# Minibinder design against the endoribonuclease YbeY, mutant by mutant

The site on this target poses a mixed chemical problem. Greasy aromatic rings and a proline-rich loop lie among acidic and basic side chains, so a binder has to cover apolar surface while also answering charges of both signs. The target is the endoribonuclease YbeY from an unclassified member of the Spirochaetota; YbeY proteins are known for their role in ribosomal RNA maturation. The binder is a 91-residue helical minibinder. Structures and binding changes alike were computed by a model, and none of them was observed in an experiment.

Target sequence: MVRIEVFGEGVRFPCRGISRKKIREIAAAAAGFLELDNSLVTVVIADDAYIRAINSRYRGHDTPTDVLSFPGRETPFPRVTERREDIGEIYLSMDRAVGQADEYRVLPIDEIKRLIVHGMLHLVGYDHERSRRDKVEMERKEEEILRKMTSSPPVPPSPQ

Starting binder sequence: MSRYDRLSPSELRRLRFLIRQLIREAVFAGAMSKEEAREFARASERAKSADELFDIAVRLIGRASGPGVFSERTLESIARLFEAAEARAEQ

In silico complex, binder last:
């Protein structure tokens, strides 16, 4: 079973109408399709100022950033738990996610799903910046997972 | 509220997360070695109370002090948890 921890930085839940529980559910579903078991994933929903500060400090990027990933394998200090491997942290700008959803004409929840899946693929080792082949592979996997999340098992039929 | 601690379980989880941010900040700034980072991370995971976690944060900040090592937002978040814990200790 995967454990998802969700925190806010500069935001309150529900954030833009989306609850902490909903974020946790999305991340758990994505982790399930990636077959992450006995794992810990942390998702931080943040304002744009926080994300920009982290991006500038740690990645040296000057571009707007909607999601950042800090894989546990890239840090010298994985959380030590009795039962779980620390996969890492995803930082998501809610303001950018909502703006991008509006720009792309999709629901905000659908853009959040996309960003969480994207971030989680980085946590597990996909990299869209090394080569075009790696980029295509990551995009294909991202599409596959999002498709599976959309066709997730429905709520079991009510006994009637 | 936890009957055995000055911070709730969710506040304790947040404090552990904030200590992890301090460790990341210290390592990135060159103010802490990877070996020291592992030691602080392990101590943070073993700690069971607010007081233990605050002691770890204080030692970490003192060990890796310097201009620009720690973000102001991280320090302020820890201070707010400390204030909450102090307020509950007076009851």
């Amino acid at each position: 079973m995967v454990r998802i921890e969700v925190f806010g930085e500069g935001v309150r839940f529900p954030c833009r109408g989306i609850s902490r529980k909903k974020i946790r559910e999305i991340a758990a579903a994505a982790a399930g399709f990636l077959e992450l078991d006995n794992s810990l994933v942390t998702v931080v929903i943040a304002d744009d100022a926080y994300i920009r500060a982290i991006n500038s400090r740690y990645r040296g990027h000057d571009t707007p950033t909607d999601v950042l990933s800090f894989p546990g394998r890239e840090t010298p200090f994985p959380r030590v738990t009795e039962r779980r491997e620390d996969i890492g942290e995803i930082y998501l700008s809610m303001d950018r996610a909502v703006g991008q959803a509006d720009e792309y004409r999709v629901l905000p929840i659908d853009e959040i799903k996309r960003l969480i899946v994207h971030g989680m693929l980085h946590l597990v080792g996909y990299d869209h910046e090394r080569s075009r082949r790696d980029k295509v592979e990551m995009e294909r996997k991202e599409e596959e997972i999002l498709r599976k999340m959309t066709s997730s098992p429905p709520v079991p039929p009510s006994p009637q | 509220m936890s009957r055995y601690d000055r911070l709730s379980p969710s506040e304790l989880r947040r404090l552990r997360f904030l200590i992890r941010q301090l460790i990341r900040e210290a390592v990135f700034a060159g103010a802490m070695s990877k070996e020291e980072a592992r030691e602080f991370a392990r101590a943070s995971e073993r700690a069971k109370s607010a007081d233990e976690l605050f002691d770890i944060a204080v030692r970490l900040i003192g060990r890796a002090s310097g201009p620009g090592v720690f973000s102001e937002r991280t320090l302020e978040s820890i201070a707010r948890l400390f204030e909450a814990a102090e307020a509950r200790a007076e009851q």

In the starting model, the binder's helix 1 supplied most of the contacts. They fell on the target's strand residues F7, T42, V44, E89 and Y91, on helix residues R57 and Y58, and on F77 in the loop that runs from T75 to T81. Helix 2 lay near that same loop, and helix 4 reached Y50. Each mutant below was built on the template, meaning the best design up to that point, and was compared with it.

Mutant 1 carried a single substitution in helix 1, R24->I. The modelled interface deteriorated greatly, and the template was kept. In the template, binder R24 packed on target Y58, F70 and F77, formed a salt bridge with E89 and hydrogen-bonded to Y91. The model could not place I24 with any confidence, so its new contacts are unknown. A likely reason for the loss is that isoleucine has no charge to offer E89.

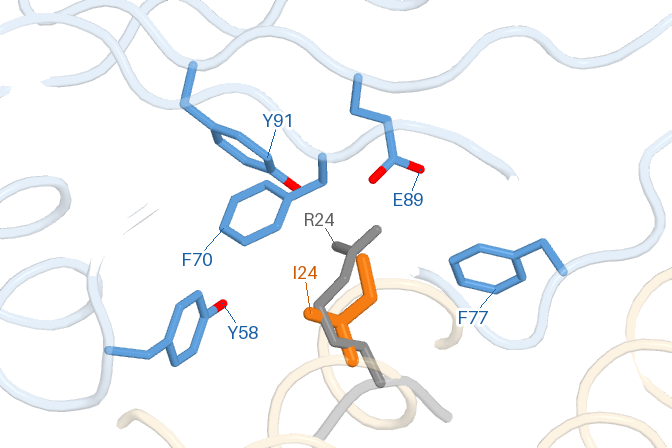
Close-up of R24->I with target residues Y58, F70, F77, E89 and Y91 (old side chain gray, new one orange, target blue). Here and below, any dashes link polar atoms that lie close in one sampled model; the text follows the consensus of the predictions, so the two can differ.

Mutant 2 combined L18->F/E25->Q in helix 1 with K34->L in helix 2. The modelled interface was essentially unchanged, and the template stayed. L18 had only grazed target E9, and F18 found no lasting partner. E25 had brushed R57 and Y58, whereas Q25 brushed E9. K34 had packed on P76, while L34 made light contact with P76, F77 and P78. The binder also settled into a different pose, so these contacts cannot be compared one for one, and they do not explain the result.

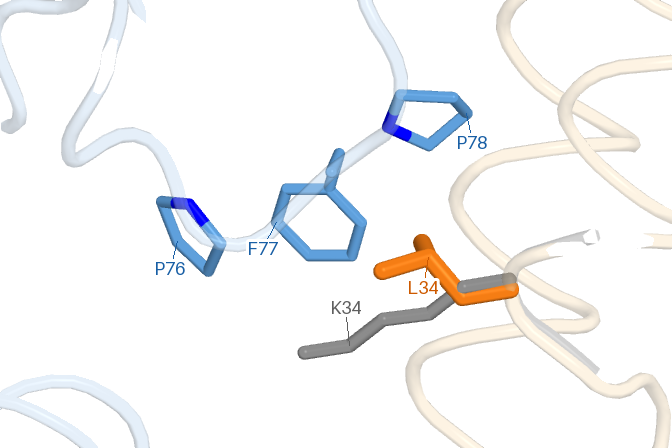
Close-up of K34->L with target residues P76, F77 and P78, the old binder laid onto the new pose.

Mutant 3 paired R14->H in helix 1 with R73->H in helix 4. The modelled interface improved greatly, and both substitutions entered the template. R14 had packed on target F7, hydrogen-bonded to the backbone of G8 and formed a salt bridge with E9; H14 kept the F7 packing and a hydrogen bond to E9. R73 lost its salt bridge with D47, but H73 still packed on Y50. Elsewhere, binder R20 exchanged its salt bridge with E89 for a hydrogen bond to the backbone of F77, and R42 and E45 both engaged V80. Histidine's flat ring may suit the aromatic neighbours F7 and Y50, but the two changes were not separated.

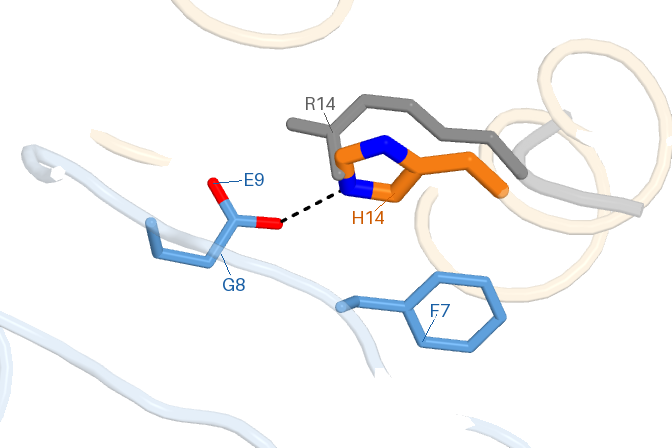
Close-up of R14->H with target residues F7, G8 and E9.

Mutant 4 joined E45->T in helix 2 to S77->N in helix 4. It caused a large deterioration of the modelled interface, and the template was retained. E45 had packed on R79, V80 and T81, with side-chain hydrogen bonds to the backbone of V80 and T81 and to T81 itself. T45 kept only a light touch on V80, plausibly because threonine is shorter and uncharged. N77 preserved the hydrogen bond that S77 had made to target E9. Binder R20 also lost contacts with F77 and R79, and F28 lost its packing on R57, while R38 gained packing on P78.

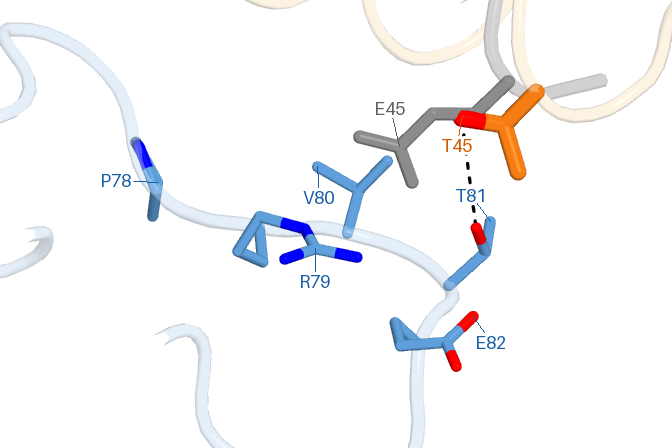
Close-up of E45->T with target residues P78, R79, V80, T81 and E82.

Mutant 5 brought together F28->T in helix 1 and S77->T in helix 4. Again the modelled interface deteriorated greatly, leaving the template in place. F28 had packed on target R57 and Y58, and T28 held on to Y58 alone. S77's hydrogen bond to E9 dwindled to a faint contact from T77. Threonine's small side chain probably covers less of the R57 and Y58 surface than a phenyl ring does, though the share of each substitution is unknown.

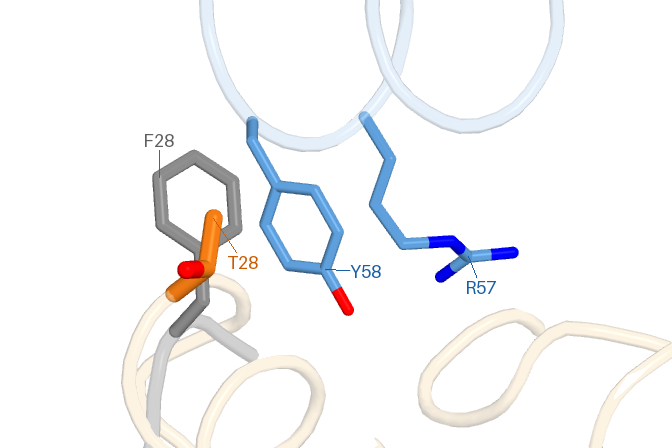
Close-up of F28->T with target residues R57 and Y58.

Mutant 6 made two neighbouring substitutions in helix 1, R13->K/H14->Y. The modelled interface held level, and the template was not replaced. K13 still placed a positive charge near target R3 but no longer packed on F7. Y14 kept the F7 packing and the hydrogen bond to E9, and added packing on E9. H73 gained a hydrogen bond to E9, while F17, A41 and R42 each lost a contact, with E89, F77 and V80 respectively. These gains and losses may have offset one another.

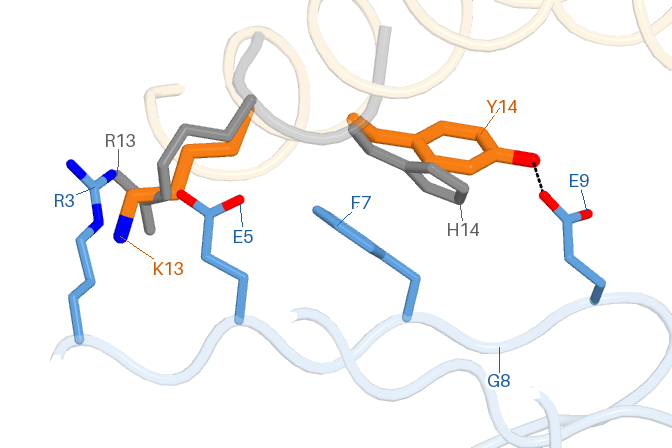
Close-up of H14->Y and R13->K with target residues R3, E5, F7, G8 and E9.

Mutant 7 combined E25->Q in helix 1, K34->E in helix 2 and G68->P in the loop before helix 4. The modelled interface became far worse, so the template stood. E25's packing on target R57 thinned to light contact with R57 and Y58. E34 packed on P76 just as K34 had. At position 68, the glycine's backbone hydrogen bond to R57 gave way to a weak touch from proline, whose stiffness may not suit this loop. R24 also lost its packing on F70. The three effects cannot be told apart.

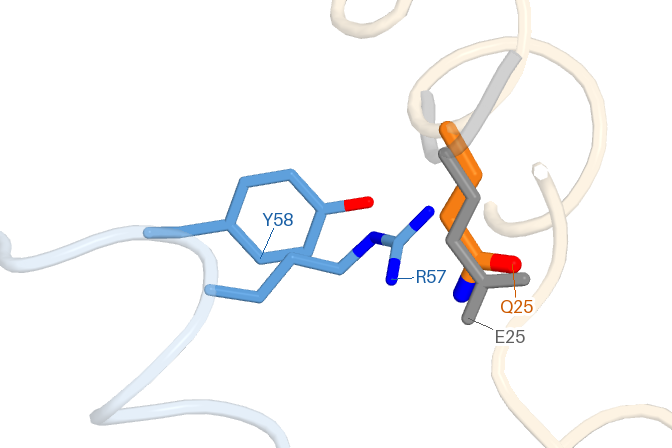
Close-up of E25->Q with target residues R57 and Y58.

Mutant 8 carried F17->H in helix 1, V69->T in the loop and H73->V in helix 4. The modelled interface improved, and all three substitutions joined the template. F17 had packed on target F7, T42, V44, E89 and Y91; H17 kept F7 and hydrogen-bonded to Y91. T69 retained the backbone hydrogen bond to R57 that V69 had made. V73 packed on A53 and I54 as well as Y50, a reasonable match for an apolar side chain. Q21 gained a hydrogen bond to Y50 and packing on Y91. No single change can claim the gain.

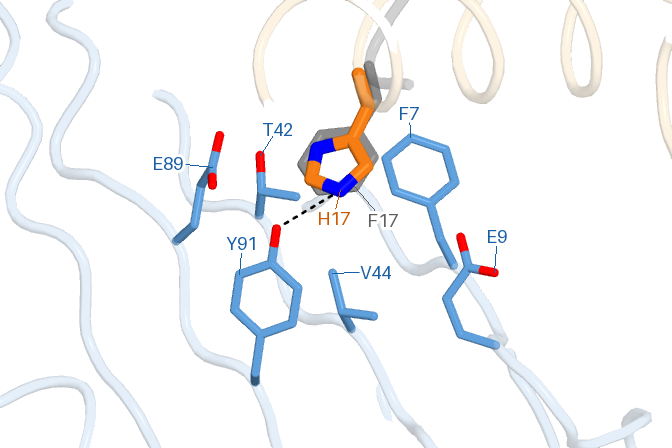
Close-up of F17->H with target residues F7, E9, T42, V44, E89 and Y91.

Mutant 9 put E25->A/F28->D in helix 1 and R42->K in helix 2. The modelled interface deteriorated, and the template remained. E25 had packed on target R57 and Y58 and made a backbone hydrogen bond to Y58; A25 only skimmed R57. F28 had packed on the same pair, but D28 made no lasting contact, so its negative charge found no stable use beside R57. K42 kept the packing on V80, and V73 lost I54. Loss of the aromatic ring is a plausible cause, but not an isolated one.

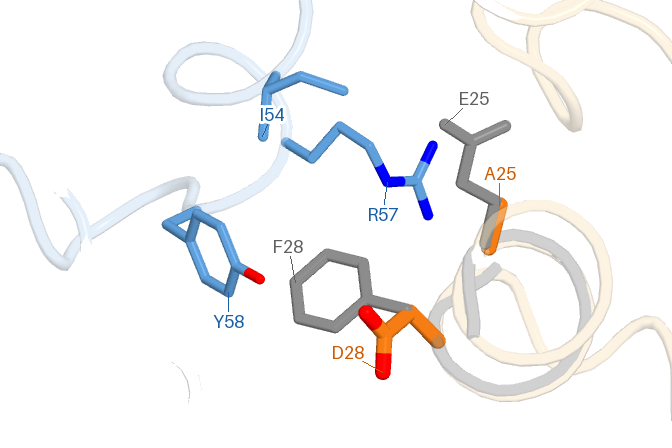
Close-up of E25->A and F28->D with target residues I54, R57 and Y58.

Mutant 10 tested R24->Q alone. The result was a large deterioration of the modelled interface, and the template was unchanged. R24 had packed on target Y58, F70 and F77 and held a salt bridge with E89. Q24 kept only F77, and nearby Q21 lost its packing on Y91. Glutamine is polar but neutral, so it cannot replace the salt bridge, which probably accounts for part of the loss.

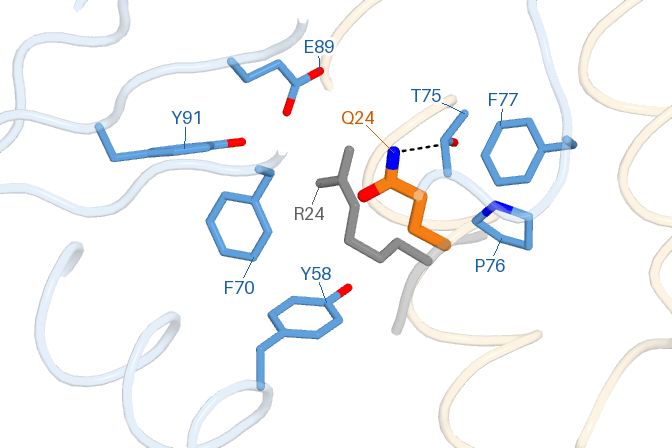
Close-up of R24->Q with target residues Y58, F70, T75, P76, F77, E89 and Y91.

Mutant 11 made one loop substitution, F70->W, on the binder. The modelled interface stayed about where it was, and the template was kept. Both binder F70 and its replacement W70 only grazed target R57. With so little contact before or after, a larger aromatic ring had little to change.

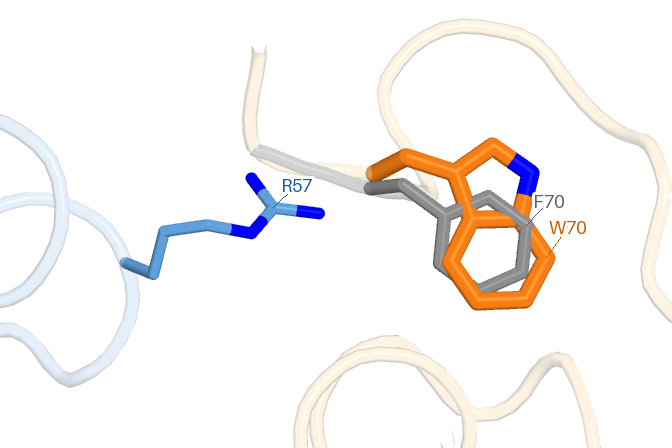
Close-up of F70->W with target residue R57.

Mutant 12 joined I23->M to R24->L, side by side in helix 1. The modelled interface was much the poorer for it, and the template held. M23 packed on target F77 as I23 had. L24 packed on Y58, P76 and F77, but the contact with F70 and the salt bridge with E89 were gone. Q21 also lost its hydrogen bond to Y50 and its packing on Y91. Leucine kept much of the apolar contact, which suggests that the missing charge mattered.

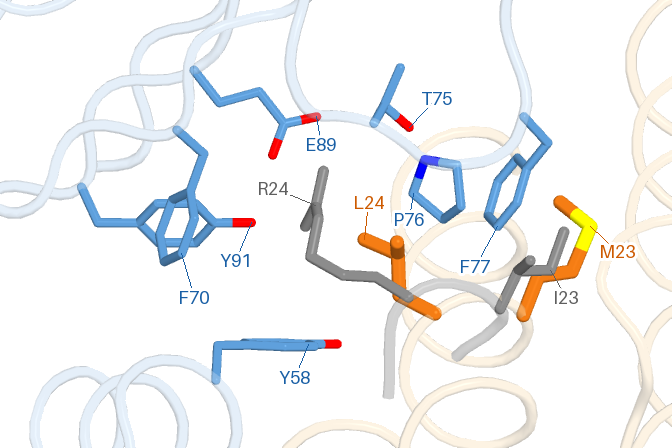
Close-up of R24->L and I23->M with target residues Y58, F70, T75, P76, F77, E89 and Y91.

Mutant 13 combined R24->H and F28->Q, both in helix 1. Here too the modelled interface deteriorated greatly, and the template survived. H24 packed on target Y58 and F77, without the F70 contact or the E89 salt bridge. Q28 kept Y58 but lost R57, and Q21 lost its packing on Y91. Both substitutions removed contacts, so the damage cannot be divided between them.

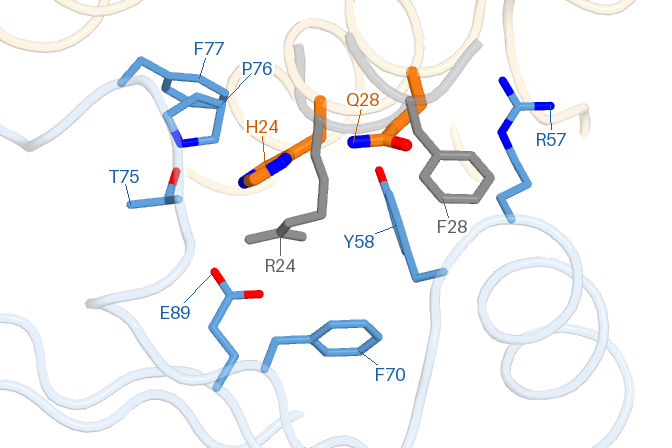
Close-up of R24->H and F28->Q with target residues R57, Y58, F70, T75, P76, F77 and E89.

Mutant 14 placed R38->Q/E45->Q in helix 2 and S77->F in helix 4. The modelled interface suffered a large deterioration, and the template was retained. Q38 kept the hydrogen bond to the backbone of target P76 but lost packing on target F77. Q45 kept only the hydrogen bond to T81, losing R79 and V80. The binder's new F77 packed on target E9, G10 and Y50 in place of the serine's hydrogen bond to E9. H14 gained packing on E9 and R20 a salt bridge with D86, but Q21 lost Y50 and Y91, and A37 lost target F77. The loosened grip on the loop may have outweighed the gains.

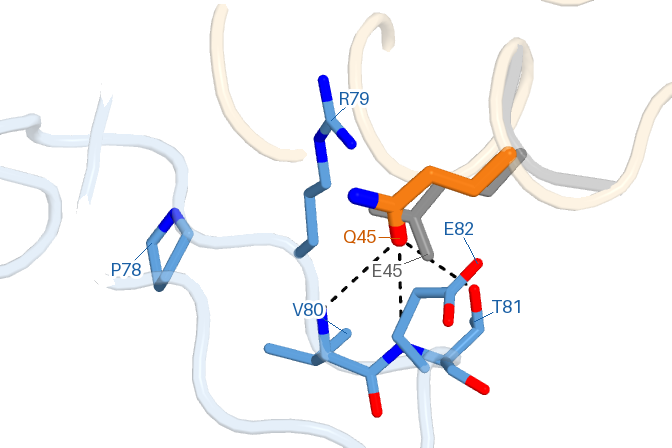
Close-up of E45->Q with target residues P78, R79, V80, T81 and E82.

Mutant 15 changed one residue near the start of helix 1, S10->Q. The modelled interface improved, and the substitution was added to the template. S10 had barely met target F7. Q10 formed a side-chain hydrogen bond to the backbone of V6 and packed on the target's own R20. Glutamine's longer polar side chain probably allowed it to reach both.

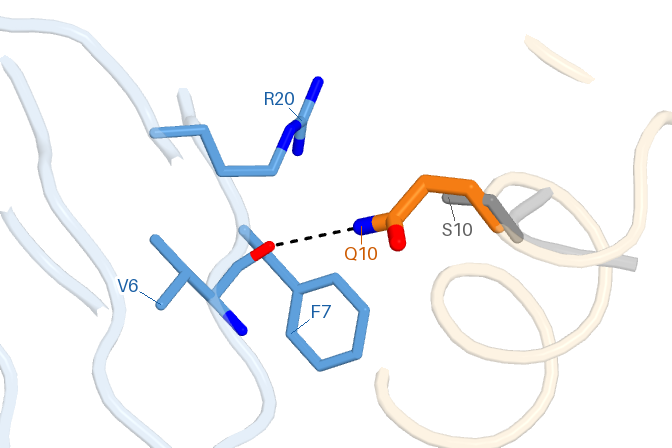
Close-up of S10->Q with target residues V6, F7 and R20.

Mutant 16 swapped two adjacent residues of helix 1, R20->Q/Q21->E. The modelled interface deteriorated greatly, and the template stayed. Binder R20 had hydrogen-bonded to the backbone of target F77 and packed on F77 and R79, despite the like charge of R79. Q20 kept the F77 packing and hydrogen-bonded to R79. E21 retained the hydrogen bonds to Y50 and Y91 and packed on Y91, and H17 gained V44. The lost backbone hydrogen bond may have contributed, but the contacts do not fully explain so large a drop.

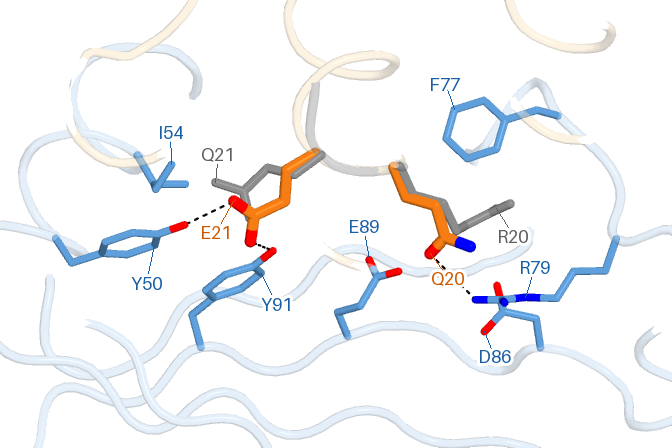
Close-up of R20->Q and Q21->E with target residues Y50, I54, F77, R79, D86, E89 and Y91.

The best design overall was mutant 15, which differs from the start by S10->Q, R14->H, F17->H, V69->T and R73->V. Its modelled interface was far better than that of the starting design.

Final binder sequence: MSRYDRLSPQELRHLRHLIRQLIREAVFAGAMSKEEAREFARASERAKSADELFDIAVRLIGRASGPGTFSEVTLESIARLFEAAEARAEQ

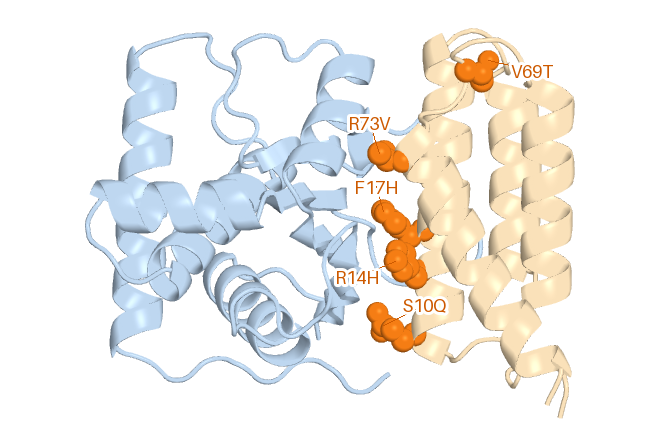
The whole final complex, with the target in pale blue, the binder in pale orange and the side chains that differ from the start as orange spheres.

## What this target wants from a binder

The predictions favor an arginine at binder position 24 above all. It packs among target Y58, F70 and F77 while pairing its charge with E89. Isoleucine and glutamine each failed there alone, and leucine and histidine failed in company, so neither apolar bulk, neutral polarity nor a smaller ring was enough.

Position 28 appears to need a large aromatic side chain against R57 and Y58. Threonine, aspartate and glutamine all appeared in mutants that fared worse, though never alone. Position 45 seems to want glutamate, whose side chain holds the loop at R79, V80 and T81; threonine and glutamine there both coincided with large losses, again alongside other changes. Arginine at position 20 is favored more tentatively, since it was replaced only together with its neighbour.

Near target F7 and E9, position 14 suits an aromatic side chain that can also form a hydrogen bond: histidine came in with a large gain, and tyrosine, tested with another change, held level. Position 10 favors a polar side chain long enough to reach the backbone of V6, the one gain here that came from a single substitution. Valine at position 73, facing Y50, A53 and I54, and histidine at 17, near F7 and Y91, belong to a successful combination, so their separate worth is unproven.

It seems wise to avoid removing the charge at 24, shrinking the ring at 28 or shortening or neutralizing the side chain at 45. Proline at 68 is also suspect, though it was tried only with two other changes. Position 70, by contrast, tolerated a larger aromatic ring and looks like a poor place to seek gains by that route.